The starting design was an 87-residue helical minibinder modelled against a YqaJ viral recombinase domain-containing protein from Polyphaga.

Target sequence: MEVYSTGLWLEECGYIGASPDGFVAEDALIEVKCPYKYKSVSLEDALRNDKTYIIYKNEEGDTTVNTKHVYWDQIQGQLHITNKEKCFLVVWTPAECEIVEIPKYEEWEENMDLLKTFYLEKFIPYITNMKA

Starting binder sequence: QERAAELSELQARMARVQAELQDKKDEFMDALDAADDDDDEDDYEEAAEEFMNSLPPDLQELFKDSGISPKLLMAFIASIAFAFAFN

Here is the predicted structure of the unmutated complex.
Amino acid sequence: MEVYSTGLWLEECGYIGASPDGFVAEDALIEVKCPYKYKSVSLEDALRNDKTYIIYKNEEGDTTVNTKHVYWDQIQGQLHITNKEKCFLVVWTPAECEIVEIPKYEEWEENMDLLKTFYLEKFIPYITNMKA
Amino acid sequence: QERAAELSELQARMARVQAELQDKKDEFMDALDAADDDDDEDDYEEAAEEFMNSLPPDLQELFKDSGISPKLLMAFIASIAFAFAFN
């Protein structure tokens, strides 16, 4: 599997962009998170005991994605901006690594419309009227 | 040439605002990470609201009038950047 570095990727509109950690194959992103709070413990135990992170272990021991975490929205934004189908989230510590596939959530596209409207109707006028 | 200078100034203002928002988000996320040992499941939604409420009032009004949720705002800052439509 070959990972390609990225720069700023622009959505089709030309004024909203994202900078993922990398691309994999033709249809996927990669994002790497190195949570400092878990550097000295077993990652599996941390994910079992802390259900607030972007991933956690449920009662069956399955790795589950926490869609309430802001990282989930970060990843969805990147997927919609780059028009990719999934993200491999790599949670890395010196001792262990956990990889989870996060698919694009199609209904998250509604947020792209909000951001586009916000940019044109609110953000640009705000920037134009700022004190120099 | 005069319009090129105006566009360059607008791009500079945009970059400064985005950098300031990113710095505030990073400070906020660092504070969350330092204090989350006993957190419950809803902490990140509440944290996003606290982040929104920490912004200058004119920016708060701007985002709230647009329908952008606090959670979307943090996601926007973390991975999404605005660019001008032309150079």

The binder's first and third helices lay against a hydrophobic stretch of the target that includes Phe118, Phe123, Tyr126 and Ile127. Its fourth helix ran past target Val70, Asp73 and Trp108, and its tail followed the loop around target Tyr15. All structures and binding outcomes here were estimated by computation, and none was measured.

The first variant made the mutation Y44Q. Binder Tyr44, in the second helix, rested against target Thr52 and His69 and hydrogen-bonded to the histidine. The predicted hold on the target was neither tighter nor looser, and the starting design remained the running best. Glutamine still touched His69 and bonded to the backbone of target Val70, perhaps offsetting the lost ring.

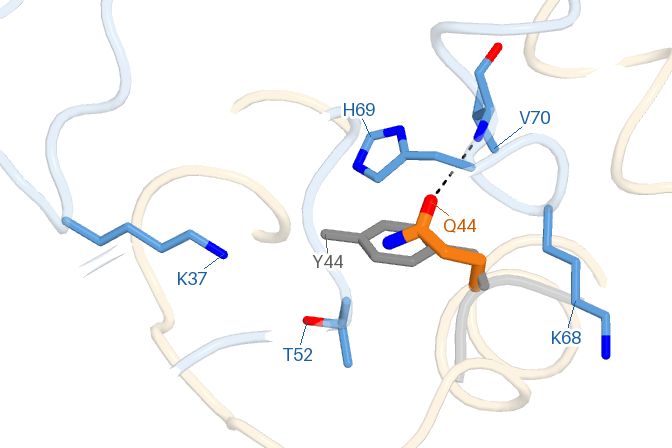
Y44Q near target Thr52, His69 and Val70, with the old side chain gray, the new one orange and target residues blue. These views use one predicted model apiece and draw its polar contacts as dashes; the text follows the consensus of the predictions, so the two can differ.

Next came D36E with Y44F. Binder Asp36 sat in a loop near the like charge of target Asp50, and Tyr44 lay as before. Predicted affinity turned out essentially unchanged, so neither was kept. Glu36 made no lasting contact, while Phe44 leaned on target His69 without a hydrogen bond, suggesting that the tyrosine hydroxyl mattered little in this pose.

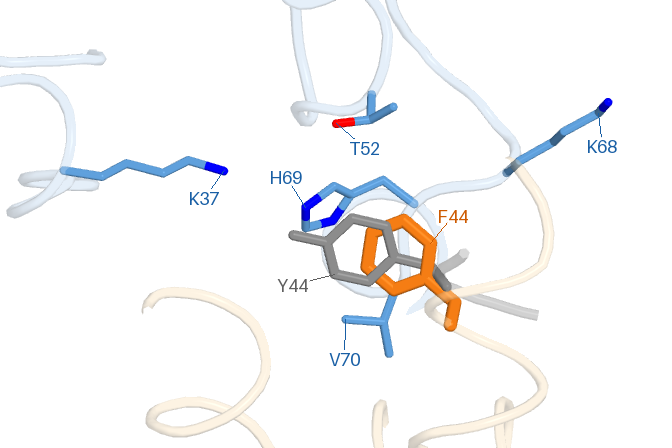
Y44F beside target Thr52, Lys68 and His69.

D36A, K71Q and A81F followed. Besides Asp36, these replaced binder Lys71, which bonded to the backbone of target Thr67 and Lys68 and formed a salt bridge with Asp73, and binder Ala81, whose backbone paired with target Gly17. The set was expected to leave binding about as it was and was dropped. Ala36 had no steady partner, and Phe81 only grazed the target. Gln71 kept the backbone bonds and hydrogen-bonded to Asp73, so a neutral donor could apparently stand in for the charge.

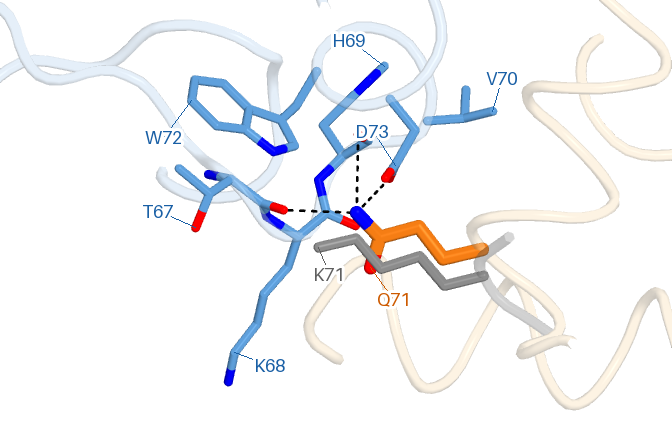
K71Q among target Thr67, Lys68 and Asp73.

Another variant paired M29L with E41L. Binder Met29 lay on target Val70 and Tyr71, while binder Glu41 just brushed target Thr52 and Lys68. Here the mutations kept predicted binding steady and were not adopted. Neither leucine held a contact, which suggests that the original side chains had contributed little.

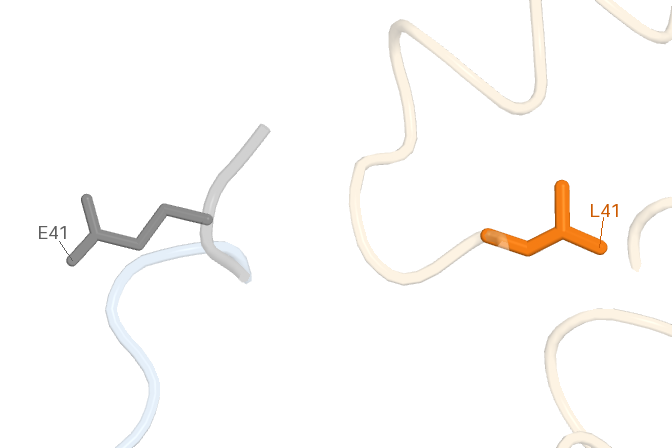
E41L, with the old binder laid onto the new pose and no target residue close enough to draw.

A75V changed a fourth-helix alanine that touched target Asp73. The model expected binding to rise, and this became the running best. Valine reached target Gln74 and Trp108 as well, probably filling space that a methyl group had left open. The pose also shifted: binder Leu21 and Leu62 met target Phe123, and binder Lys71 lost its salt bridge. The benefit may therefore have come partly from reseating the binder.

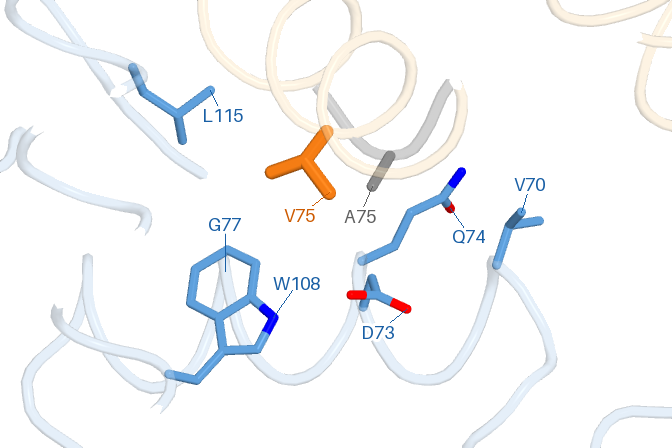
A75V with target Asp73, Gln74, Trp108 and Leu115.

Onto that design went I80L and F82Y. In the shifted pose, binder Ile80 sat against target Tyr119 and Phe123, and binder Phe82 against target Leu8, Gly17, Ala18 and Ser19. The predicted hold was tighter, and both were carried forward. Leu80 kept the same aromatic partners, while Tyr82 had no consistent contact. Leucine's different branching may fit those rings better, but the contacts do not explain the gain, and neither mutation was tested alone.

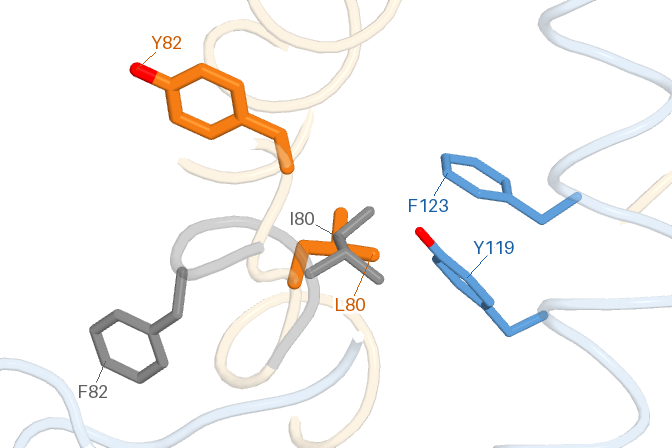
F82Y and I80L with target Tyr119 and Phe123, the old binder laid onto the new pose.

S66A removed the hydroxyl from a third-helix serine lying against target Phe118. Predicted affinity came out lower, so serine stayed. Alanine still touched Phe118, leaving no lost contact to blame. The hydroxyl may help shape the end of the binder's helix, a role serine often plays.

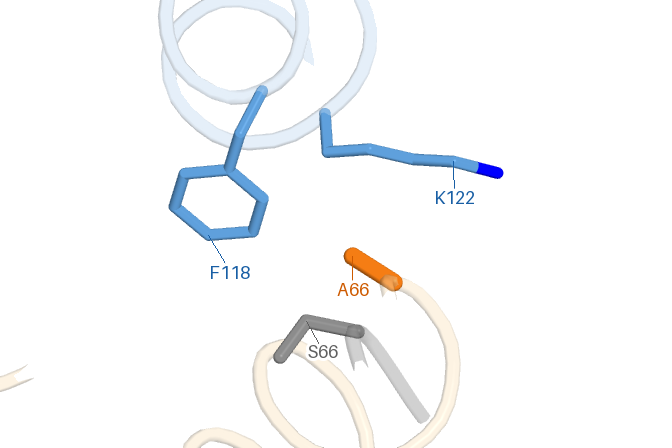
S66A next to target Phe118 and Lys122.

R16L, M29V and F76L were then combined. Binder Arg16 skimmed target Met130 and Ala132, Met29 lay on target Val70 and Tyr71, and Phe76 nestled among target Phe118, Tyr119 and Phe123. The combination was expected to weaken binding greatly and was discarded. The model could not place this binder reliably, so there were no new contacts to read. Removing a ring from an aromatic cluster is a plausible cause, though the other mutations may share the blame.

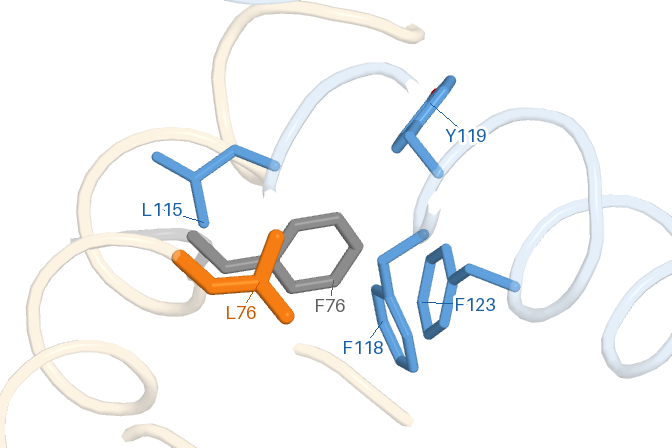
F76L with target Leu115, Phe118, Tyr119 and Phe123.

R13K altered a first-helix arginine that hydrogen-bonded to the backbone of target Ile127, Thr128 and Met130. This kept modelled binding steady, and arginine was retained. Lysine preserved the bonds to Thr128 and Met130 and lay along Ile127, Met130 and Ala132. Either long, positive side chain seems suited to the exposed carbonyls at the end of this target helix.

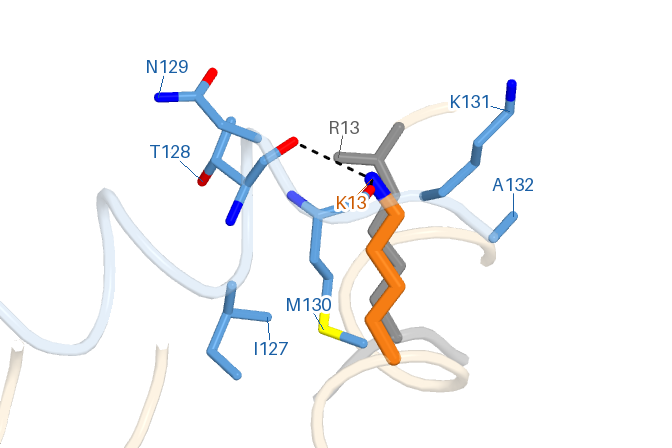
R13K beside target Ile127, Thr128, Met130 and Ala132.

The next variant carried S66G, S79T and L80I. Binder Ser66 touched target Phe118, Ser79 touched target Ile16, and Leu80 touched target Tyr119 and Phe123. The model expected binding to fall, and the running best stood. Thr79 added contact with target Ile81 and a backbone bond to Gly17, but Gly66 scarcely reached the target and Ile80 lost Phe123. Thinner packing on the aromatic patch may have outweighed the additions, though the effects cannot be separated.

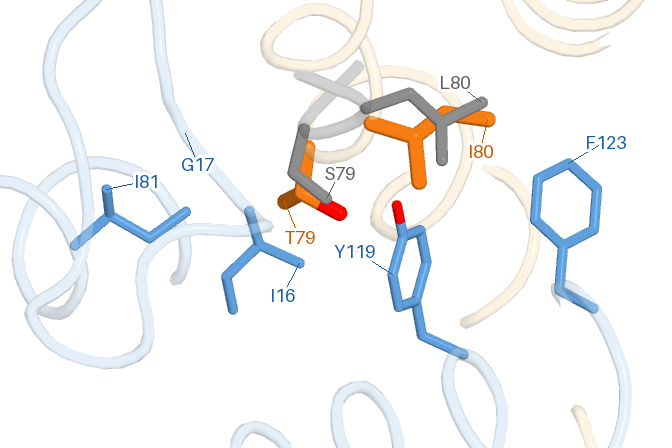
L80I and S79T with target Ile16, Gly17, Ile81, Tyr119 and Phe123.

M29E, M74F and A81N were tried together. Binder Met29 rested on target Val70 and Tyr71, Met74 touched target Val70, and Ala81 by now had no stable partner. The computed hold was tighter, and all three joined the running best. Phe74 spread across target Val70, Tyr71 and Gln74, Glu29 hydrogen-bonded to Tyr71, and Asn81 stayed uninvolved. Binder Leu32 and Asp33 also gained bonds to target Lys37. A broad ring with a polar partner nearby plausibly suits this partly polar surface, but no single mutation can take the credit.

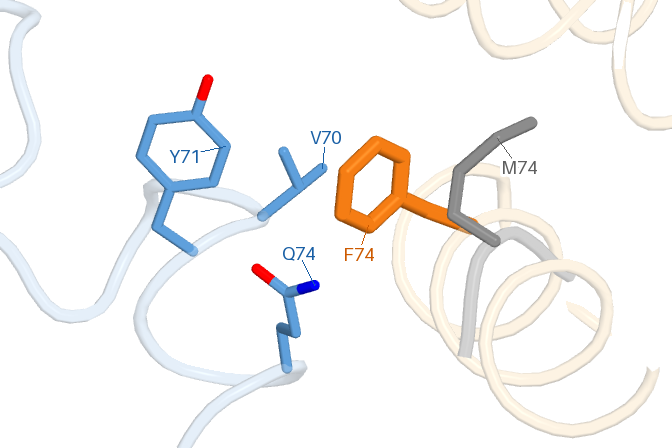
M74F with target Val70, Tyr71 and Gln74.

L62H and I68R came next. Binder Leu62 lay against target Phe118, Lys122 and Tyr126, and binder Ile68 against target Leu114 and Phe118. Predicted affinity turned out far lower, and both were rejected. His62 lost Tyr126 and Arg68 lost Phe118, while binder Asp58 gave up its hydrogen bond to target Tyr126. Polar or charged groups probably cover this greasy surface poorly, since burying them means stripping away their water.

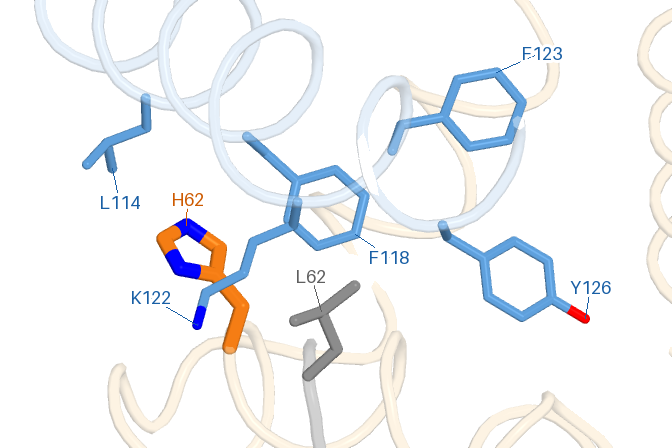
L62H with target Phe118, Lys122 and Tyr126.

Another pair was F63H and L72Y. Binder Phe63 touched target Phe118, and binder Leu72 sat against target Trp108 and Asn111. The pair was expected to weaken binding sharply and was set aside. His63 lost its contact. Tyr72 left Trp108 for target Leu114, Leu115 and Phe118, hydrogen-bonding to the backbone of the leucines. Those new bonds apparently could not repay the lost packing, possibly because tyrosine was too large for the original site.

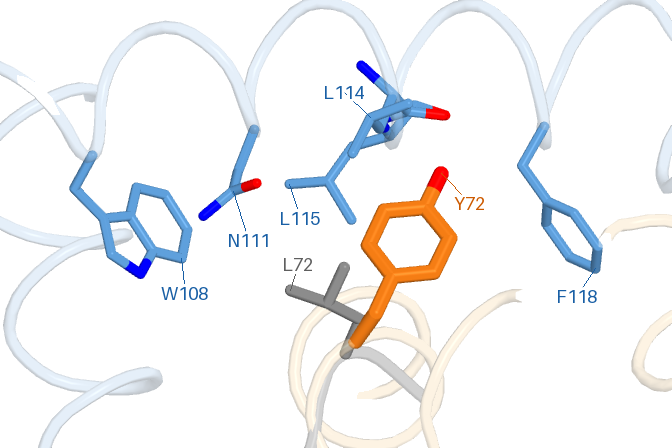
L72Y among target Trp108, Asn111, Leu114, Leu115 and Phe118.

L32F, I68M and Y82F formed the following variant. The backbone of binder Leu32 bonded to target Lys37, Ile68 touched target Leu114 and Phe118, and Tyr82 now touched target Leu8. Here the mutations lowered predicted binding greatly, and none was kept. Phe82 still met Leu8, but Met68 lost Leu114, and Phe32 lay on target His69 without the bond to Lys37. Binder Glu29 and Asp33 also lost hydrogen bonds, so disruption of that polar network may have contributed.

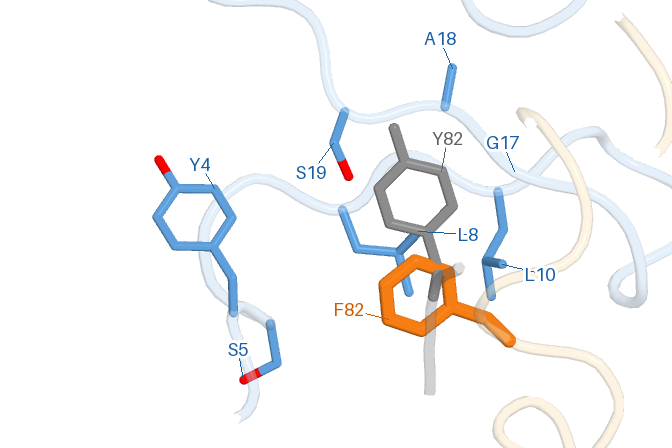
Y82F with target Leu8, Leu10, Gly17 and Ser19.

Y44Q was then made in the running best, where binder Tyr44 lay on target His69 and bonded to the backbone of target Val70. The model expected binding to fall, so tyrosine stayed. Glutamine kept His69 but bonded to the backbone of target Thr52 instead, and binder Glu29 lost its bond to target Tyr71. The same mutation had been neutral in the starting design, which suggests that the ring's value depended on the pose and the surrounding contacts.

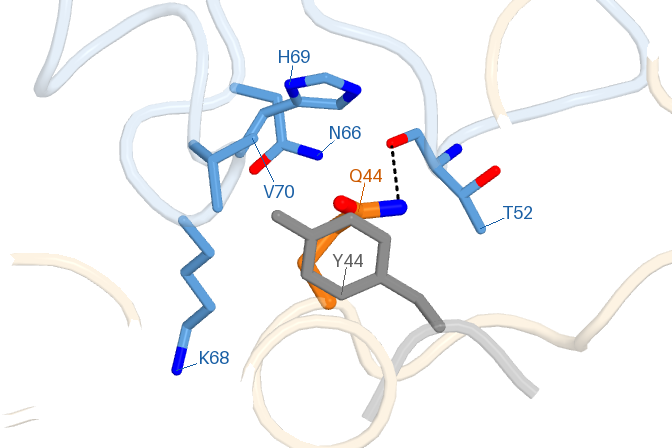
Y44Q with target Thr52, Asn66, His69 and Val70.

A78S, A83L and N87Q changed the fourth helix and tail. Binder Ala78 only grazed target Gly17 and Gln74, and Ala83 and Asn87 had no regular partners. The predicted hold was about the same, and the mutations were left out. Ser78 hydrogen-bonded to target Gln74, Leu83 reached target Tyr15 and Tyr119, and Gln87 stayed free. Such contacts may add little when, as in a flexible tail, they cost freedom of movement.

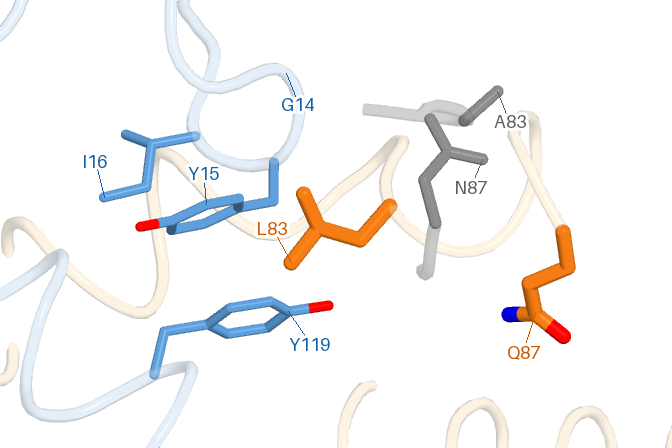
A83L and N87Q with target Tyr15, Ile16 and Tyr119, the old binder laid onto the new pose.

The best design overall carried M29E, M74F, A75V, I80L, A81N and F82Y. It was predicted to bind far better than the start, with a confidently modelled interface.

Final binder sequence: QERAAELSELQARMARVQAELQDKKDEFEDALDAADDDDDEDDYEEAAEEFMNSLPPDLQELFKDSGISPKLLFVFIASLNYAFAFN

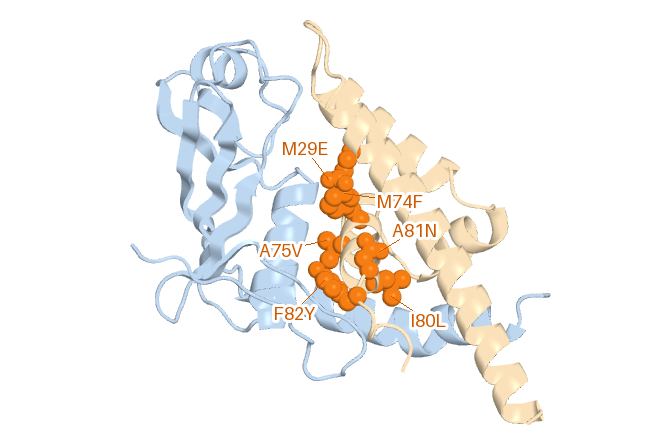
The whole final complex, with the target pale blue, the binder pale orange and side chains that differ from the start as orange spheres.

Against this target, the predictions favor close hydrophobic cover of the surface running from its Trp108 through Phe118 and Phe123 to Tyr126. Binder Leu62, Phe63, Ile68, Leu72, Phe76 and Leu80 supply much of it, although their importance is inferred from combined mutations. Single mutations give the clearest preferences: valine over alanine at binder position 75, serine over alanine at 66, and, in the final setting, tyrosine over glutamine at 44. Binder position 13 accepts arginine or lysine as a donor to the target backbone. Around target Val70 and Tyr71, the favored design has an aromatic ring at binder position 74 and a hydrogen-bond acceptor at 29.

The predictions argue against polar or charged residues at binder positions 62, 63 and 68, a bulky ring at 32 or 72, and a smaller side chain at 76, each seen only alongside other mutations. Removing the like charge at binder position 36 or adding contacts at the tail brought no predicted benefit.